# A helical minibinder on D,D-heptose 1,7-bisphosphate phosphatase

The binder covers a patch of loops and helices on D,D-heptose 1,7-bisphosphate phosphatase from Bacteroidota. At one end, a loop presents serine hydroxyls and exposed backbone. In the middle, a helix mixes nonpolar side chains with charged ones, and beyond it lies an edge rich in charge.

Target sequence: MAMSSSTPPHFNGAAILLDRDGVINHDPGDYTKSLAEFHILPTALEAMKAWYEAGFKLIIITNQGGIAKGKYTHDAVAEIHSHLRLEAASKGAPIADIFYSPHHPNTGQSLSRKPGSLMVERAIARHGLDPERCWMFGDKARDIDCALGAGVPNGVLITPNASLLNWKSVPLLSQP

Starting binder sequence: GEEQRRELLEDKGILEDVLATYEREYRRLKRKKRKSKRDRALIRYLRKAIRRVKKRIRNIERAL

Backbone model:
Amino acid sequence: MAMSSSTPPHFNGAAILLDRDGVINHDPGDYTKSLAEFHILPTALEAMKAWYEAGFKLIIITNQGGIAKGKYTHDAVAEIHSHLRLEAASKGAPIADIFYSPHHPNTGQSLSRKPGSLMVERAIARHGLDPERCWMFGDKARDIDCALGAGVPNGVLITPNASLLNWKSVPLLSQP
Amino acid sequence: GEEQRRELLEDKGILEDVLATYEREYRRLKRKKRKSKRDRALIRYLRKAIRRVKKRIRNIERAL
């Protein structure tokens, strides 16, 4: 792993945008409040590696409204995300960025919380992405709506906790 | 309240950063002597995105 870089060697100008819970880690139907509760799905990193090697940046877009509800803290999320970054890099799938929203509708309104598109717009701006070539993978309709609102037309709605390998070929076969 | 105001100011700051980047990229693409099909598509996207972001910033300013 001496040359683990979040920018792939032949960067294609696009990203794979990924929900976290139910896509990268197991979603038990409740909040993931700590690293002890965080379980990376067996094949998620394998699919992500294939996309990275094809030239996509890997970027996570996640709602973490448990923060606003007092279920866990920003520090707990940072610990989980540090672990995820290390695991992903060790498997050849370095993560370029992680965007999360601590907001919840019960405490306010924010454009950063999905289906609001602001996290994806930040990703596009920060990384110089071509939105028409980006892909969003999520297990909820709001993930797809978030991507569409930012101008990313390629959304894939997956079954929660399913293997991302089932979808590995979709962005790969759509490249010119 | 004060929490809503903080969330609005946070969103505004993020939108301003996004806007600056979008405007810079838009100018870069517009100045290219030869534009690919991808360049033209990105120009169209950025024009719409800049308008959307500016409108959102104005809406936040009115709510503050």
């Amino acid at each position: 792993m001496a040359m683990s870089s979040s920018t792939p060697p032949h960067f294609n100008g696009a990203a794979i945008l990924l929900d976290r819970d139910g896509v990268i880690n197991h979603d038990p139907g409740d909040y993931t409040k700590s690293l002890a509760e965080f379980h990376i799905l067996p094949t998620a990193l394998e699919a992500m590696k294939a996309w990275y090697e094809a030239g996509f940046k890997l970027i996570i877009i996640t709602n973490q409204g448990g923060i606003a509800k007092g279920k866990y803290t920003h520090d707990a999320v940072a610990e989980i995300h540090s672990h995820l970054r290390l695991e992903a890099a060790s498997k050849g799938a370095p993560i370029a960025d992680i965007f999360y929203s601590p907001h919840h509708p019960n405490t306010g309104q924010s454009l950063s919380r999905k289906p609001g598109s602001l996290m994806v717009e930040r990703a596009i701006a920060r990384h110089g992405l071509d939105p028409e070539r980006c892909w969003m993978f999520g297990d909820k309709a709001r993930d797809i709506d978030c991507a569409l609102g930012a101008g990313v037309p390629n959304g894939v709605l997956i079954t929660p906790n399913a293997s991302l390998l089932n979808w590995k070929s979709v962005p790969l076969l759509s490249q010119p | 309240g004060e929490e809503q105001r903080r969330e609005l100011l946070e969103d505004k700051g993020i939108l301003e950063d996004v806007l600056a980047t979008y405007e810079r990229e838009y100018r870069r693409l517009k100045r290219k002597k030869r534009k690919s099909k991808r360049d033209r598509a990105l120009i169209r996207y950025l024009r719409k995105a800049i308008r959307r972001v500016k409108k959102r910033i104005r809406n936040i300013e009115r709510a503050l």

The 64-residue binder meets this surface with two helices. Helix 1 runs from the target's His103 and the loop around Ser110 along the helix bearing Leu118, Arg122 and Ala125. Helix 2 reaches the target's Glu121 and the edge around Asp130. Every change below is made in the binder, on the best design so far. Both the structures and the verdicts on binding come from computation, and nothing here has been measured.

## Helix 1 across the target's loop and helix

Checked in silico, Glu10→Tyr looks like a downgrade. The binder's Glu10 only grazes the target's His103, and the tyrosine makes similarly faint contact with Ser112 and Arg122. Further along, the binder's Tyr22 loses its hydrogen bond to the backbone of the target's Glu121. The ring seems to find no surface to settle against and may shift the helix a little. Glu10 stays.

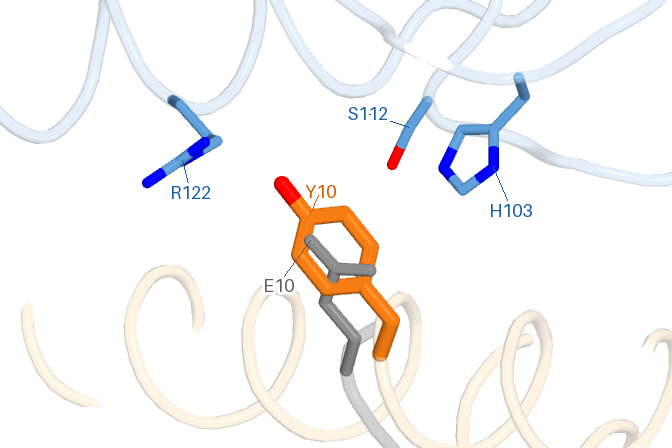
Glu10→Tyr, with the old side chain in gray, the new one in orange and the target's His103, Ser112 and Arg122 in blue. Throughout, dashed lines are the polar contacts of just the one model drawn; the discussion ignores those that don't recur across predictions.

Val18→Asn yields a mutant predicted to grip the target far less firmly than the starting design. Val18 rests against the target's Arg122 and Ala125, whereas the mutant cannot be placed reliably on the target. Valine suits an alanine methyl group and the hydrocarbon stem of an arginine. An amide there would probably give up water without finding hydrogen-bond partners in return, and Val18 is kept.

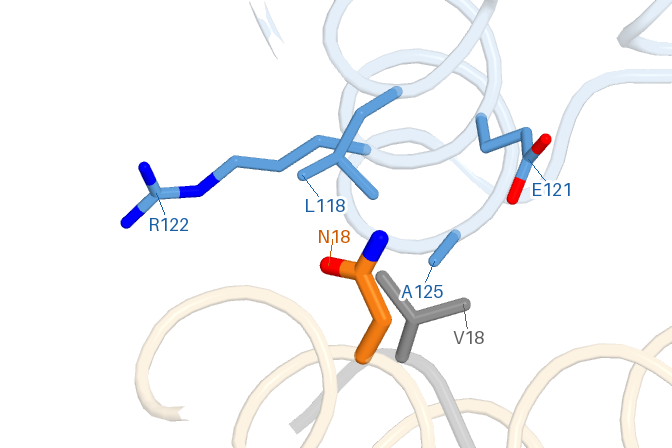
Val18→Asn among the target's Leu118, Glu121, Arg122 and Ala125.

Asp11→Tyr is expected to make the design bind much worse. Asp11 hydrogen-bonds to the target's Ser110 and to the backbone of Leu111, and also lies against that leucine. With tyrosine, no dependable bound arrangement emerges. A short carboxylate is well suited to accepting hydrogen bonds from a loop, and a bulky ring presumably cannot reproduce that geometry. The change is dropped.

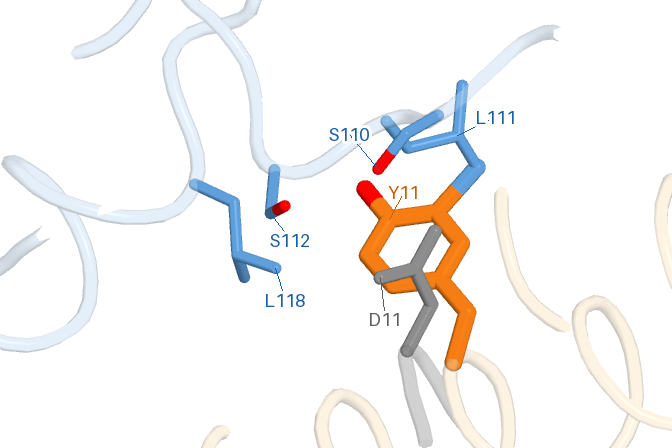
Asp11→Tyr beside the target's Ser110, Leu111, Ser112 and Leu118.

The computed outcome of Thr21→Val is an improvement in binding. Both side chains sit against the target's Ala125, and they have nearly the same shape. Exchanging a hydroxyl for a methyl may better match the nonpolar alanine, although the contacts themselves show no difference. The Val21 mutant becomes the best design so far.

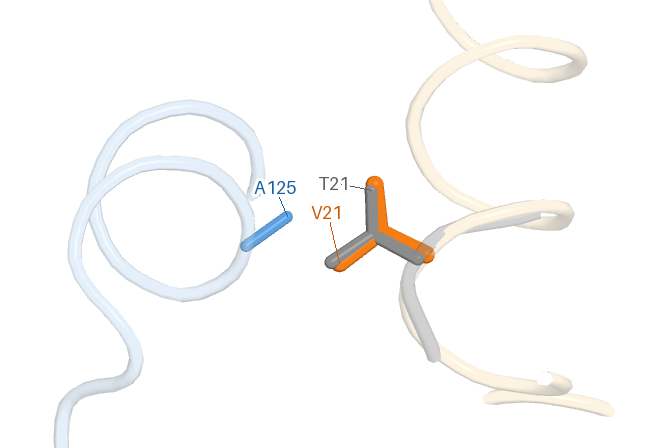
Thr21→Val next to the target's Ala125.

In the model, Asp11→His looks like a large downgrade. Histidine still touches the target's Ser110 and forms a hydrogen bond to Ser112, but it gives up the aspartate's bonds to Ser110 and the Leu111 backbone, along with its packing against Leu111 and Leu118. The binder's Glu7 also loses its bond to the backbone of the target's Gln109. A new hydrogen bond nearby is apparently a poor substitute for the original network, so Asp11 remains.

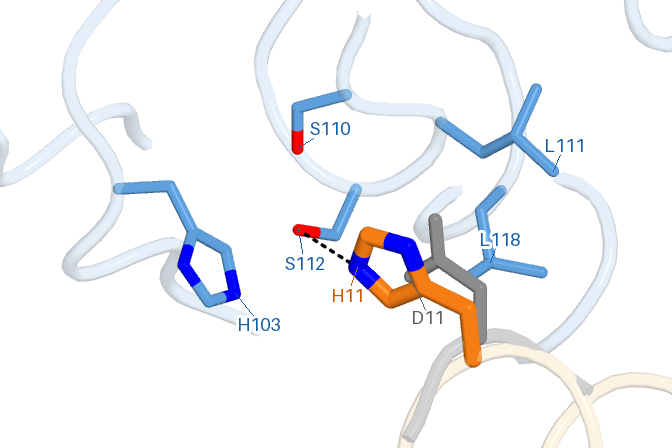
Asp11→His with the target's His103, Ser110, Leu111, Ser112 and Leu118.

Ile14→Val gives a binder predicted to hold the target less firmly than the best design so far. Either residue lies against the target's Leu118 and Arg122. Valine is one carbon smaller, so it may reach the same partners while filling the space between them less completely. It is not carried forward.

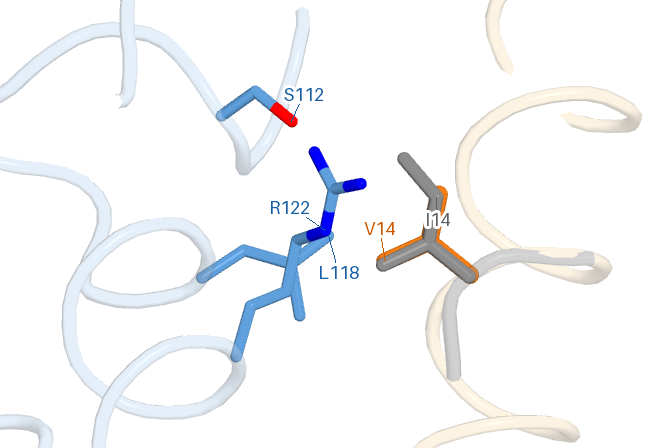
Ile14→Val facing the target's Ser112, Leu118 and Arg122.

By prediction, Ile14→His makes the design bind better. Histidine keeps the isoleucine's contacts with the target's Leu118 and Arg122, and the binder's Tyr22 now also meets the target's Ile124. Taken with the valine result, this suggests that reach and shape matter more here than hydrophobicity alone, since a flat ring can offer a broad face to both leucine and arginine. His14 joins Val21 in the best design so far.

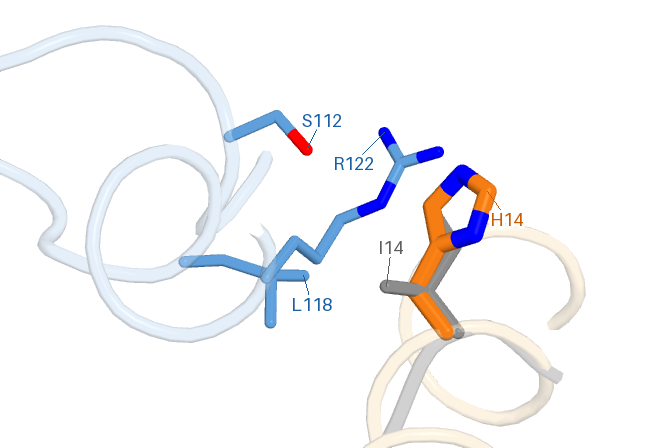
Ile14→His facing the target's Ser112, Leu118 and Arg122.

## The charged edge and the serine loop

For Ala41→Ser, the modelled outcome is essentially no change in binding. Ala41, on helix 2, has no consistent contact with the target, while serine makes a hydrogen bond to the target's Glu132. Such a bond at an interface edge may be worth little because water can serve both partners about as well. Ala41 is retained.

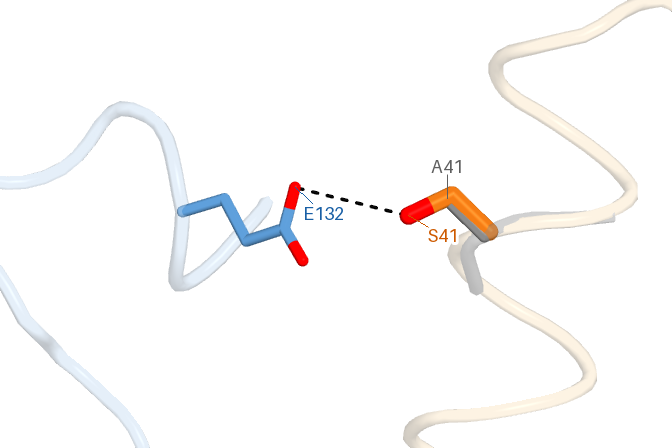
Ala41→Ser near the target's Glu132.

Tested computationally, Asp11→Glu comes out as a severe downgrade. The aspartate's hydrogen bonds to the target's Ser110 and Leu111 backbone give way to a complex too uncertain to interpret. This comparison is informative because glutamate keeps the charge and adds only a methylene group. Negative charge alone is evidently insufficient, and the loop probably needs the carboxylate at a particular distance from the binder's helix. Asp11 stays.

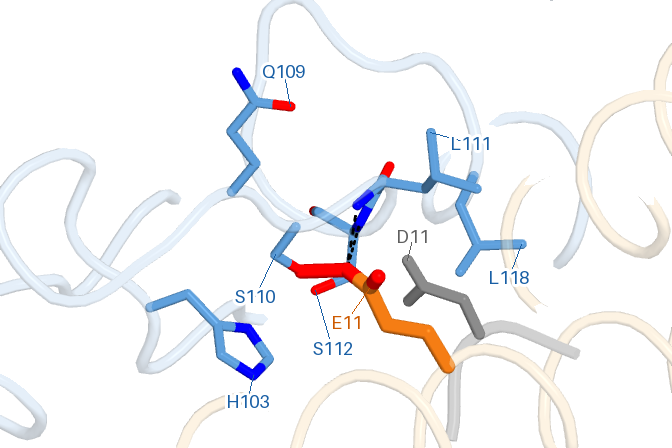
Asp11→Glu beside the target's Gln109, Ser110, Leu111 and Ser112.

Glu7→Ile produces a mutant expected to grip the target more firmly. Glu7 touches the target's His103 and hydrogen-bonds to the backbone of Gln109. Isoleucine cannot make that bond, but it nestles against His103, Gly108 and Ser110. Meanwhile the binder's Gln4 settles against the target's Gly108 and Gln109 and takes up a bond to the Gln109 backbone. The design thus appears to gain packing while keeping a polar link to the loop. Ile7 is carried forward with His14 and Val21.

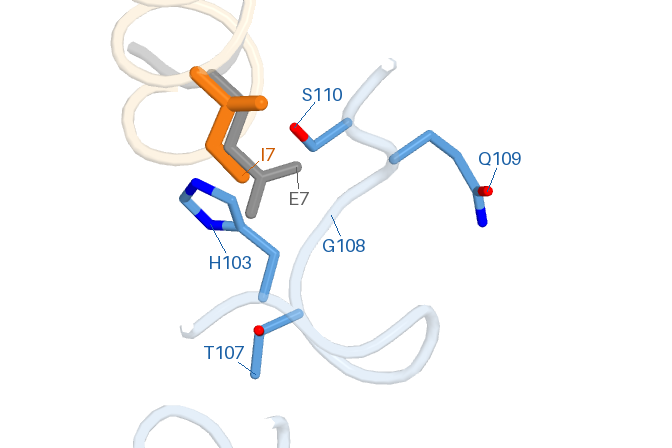
Glu7→Ile with the target's His103, Gly108, Gln109 and Ser110.

## Helix 2 opposite the target's Glu121

Arg56→Glu is predicted to leave the design binding about as before. Arg56 forms a salt bridge with the target's Glu121, hydrogen-bonds to Ser117 and leans on Leu111, whereas glutamate merely brushes Leu111. Elsewhere, the binder's Tyr22 gains a hydrogen bond to the target's Glu121, and its Tyr45 and Arg52 pick up contacts with the target's Gly151 and Ala150, respectively. These adjustments may offset the charge reversal. The best design so far keeps Arg56.

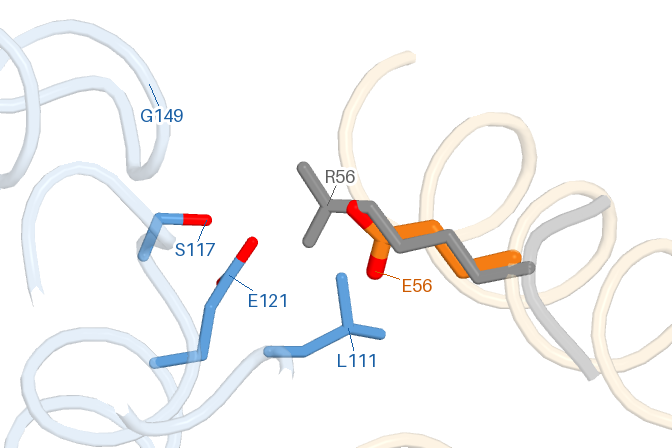
Arg56→Glu with the target's Leu111, Ser117, Glu121 and Gly149.

The computed effect of Arg52→His on binding is negligible. The salt bridge from Arg52 to the target's Glu121 disappears, and the shorter histidine finds no lasting partner. The binder's Arg56 also loses its hydrogen bond to the target's Ser117. Because Arg56 still pairs with Glu121, the arginines may partly cover for each other. Arg52 is left in place.

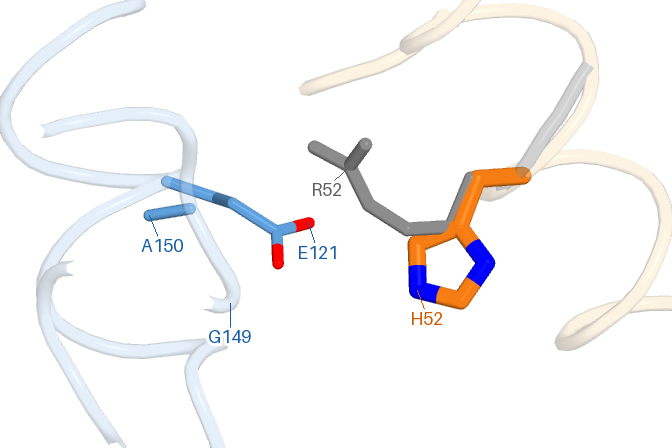
Arg52→His near the target's Glu121, Gly149 and Ala150.

## Helix 1 at the target's Ser110 and Ala125

In silico, Asp11→Phe looks like a major downgrade. The mutant has no trustworthy placement on the target, so its contacts cannot be read. Phenylalanine's side chain has no way to replace the aspartate's hydrogen bonds to the target's Ser110 and Leu111 backbone. Like tyrosine, histidine and glutamate, it is also larger than aspartate, which fits the idea of a tight site that needs a compact acceptor. Asp11 is kept.

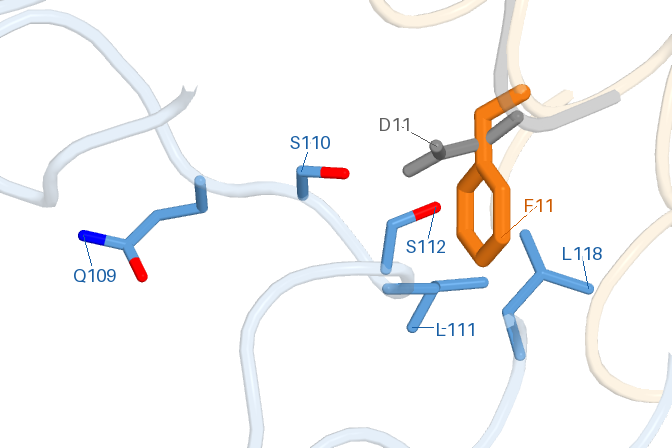
Asp11→Phe laid onto the earlier design's pose, with the target's Ser110, Leu111, Ser112 and Leu118.

Val21→Thr yields a binder modelled to hold on about as firmly as the best design so far. Contact with the target's Ala125 persists with either residue. This reverses a change that helped earlier, and the contacts do not explain why undoing it costs so little. The design now includes Ile7 and His14, so valine's advantage may depend on the rest of the helix. Val21 stays.

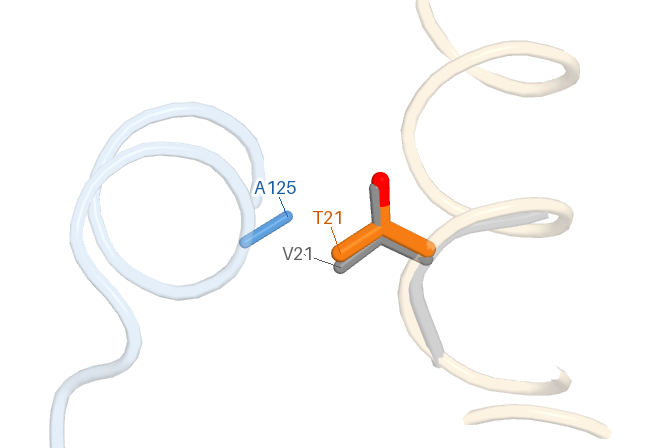
Val21→Thr next to the target's Ala125.

## Helix 2 around the target's Asp130 and Pro131

With Arg38→Gln, the design is expected to bind much the same. Arg38 makes a salt bridge with the target's Asp130 but also sits close to the positive charge of Arg133. Neutral glutamine hydrogen-bonds to Asp130 instead. Giving up an attraction and a repulsion together plausibly leaves the balance even, and Arg38 is retained.

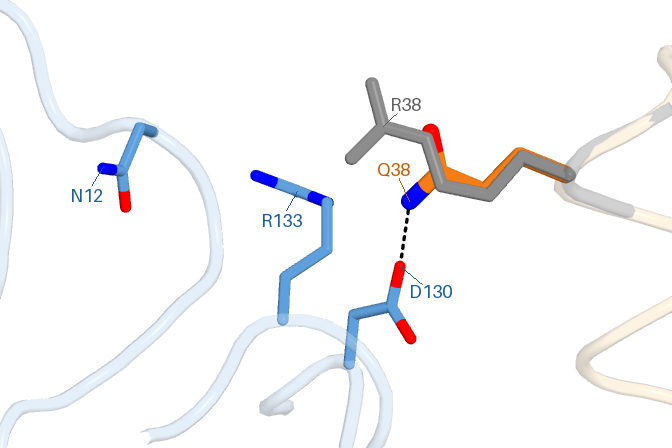
Arg38→Gln with the target's Asp130 and Arg133.

The predicted outcome of Tyr45→Phe is no real change in binding. Tyr45 lies on the target's Pro131, with a hydrogen bond to the backbone of Ala150. Phenylalanine lacks the hydroxyl for that bond, but keeps the proline contact and adds one with the target's Ile124. Either the hydroxyl contributes little or the extra packing makes up for it. Tyr45 remains.

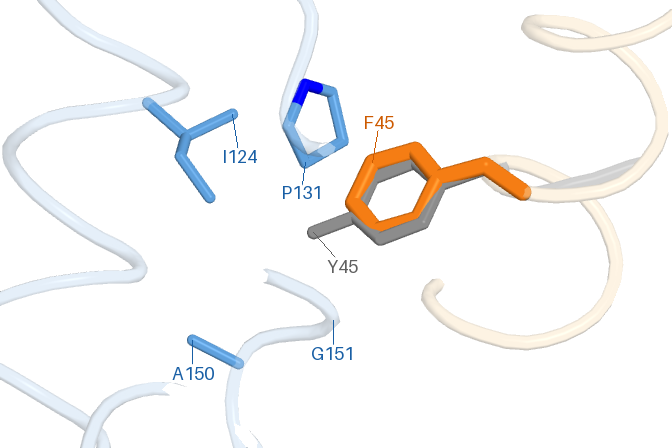
Tyr45→Phe among the target's Ile124, Pro131, Ala150 and Gly151.

Checked in the model, Leu42→Ile looks like a wash. Leucine rests against the target's Asp130, while isoleucine, which branches closer to the backbone, hardly reaches it. A hydrocarbon probably gains little from touching a charged residue, so loosening the contact would cost little. The change is not adopted.

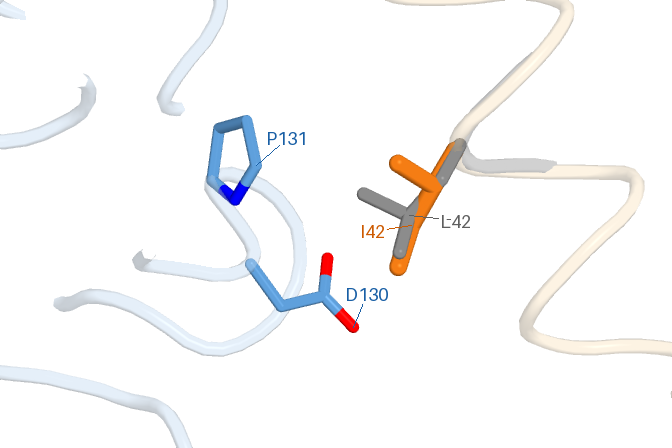
Leu42→Ile beside the target's Asp130 and Pro131.

Leu42→Lys gives a mutant with about the same predicted grip as the best design so far. Lysine trades the contact with the target's Asp130 for a hydrogen bond to the backbone of Leu129, and the binder's Tyr45 gains contact with the target's Ile124. With leucine, isoleucine and lysine faring alike, this position seems tolerant. Leu42 stays.

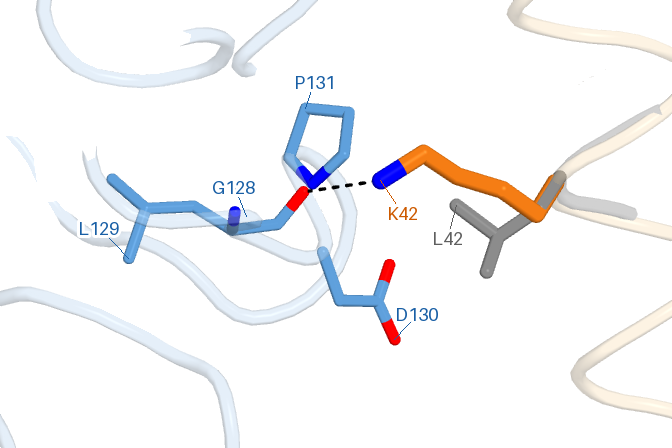
Leu42→Lys beside the target's Gly128, Leu129, Asp130 and Pro131.

## The whole interface

The best design overall carries Glu7→Ile + Ile14→His + Thr21→Val, all on helix 1. It is predicted to bind far better than the starting design, and its interface is modelled with confidence.

Final binder sequence: GEEQRRILLEDKGHLEDVLAVYEREYRRLKRKKRKSKRDRALIRYLRKAIRRVKKRIRNIERAL

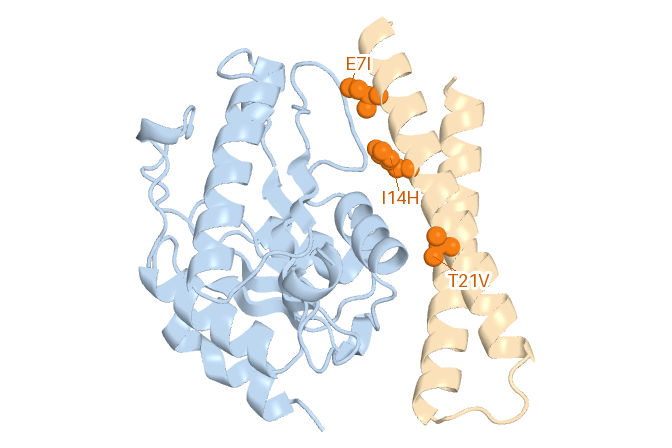
The final complex, with the target in pale blue, the binder in pale orange and the side chains that differ from the start as orange spheres.

The predictions favor a binder whose helix 1 carries the interface. They are strictest about Asp11, whose short carboxylate meets the target's Ser110 and Leu111 backbone, and they strongly prefer nonpolar Val18 to asparagine against the target's Arg122 and Ala125. Around these, they favor isoleucine at binder position 7 to pack on the loop, and histidine at 14 to cover the target's Leu118 and Arg122. Position 21 suits a small branched residue, with valine preferred in one background and threonine equivalent in another.

Helix 2 appears more forgiving. Single changes at binder positions 38, 41, 42, 45, 52 and 56 leave predicted binding about level, even when they add a hydrogen bond or remove a salt bridge. That tolerance may not extend to combined changes, or to losing the aromatic ring at 45.

The changes to avoid, according to the predictions, lie on helix 1: a longer or ring-bearing side chain at 11, a polar amide at 18, a shortening to valine at 14 and a tyrosine at 10. On this surface they favor close packing and a precisely placed aspartate over extra polar contacts at the edge.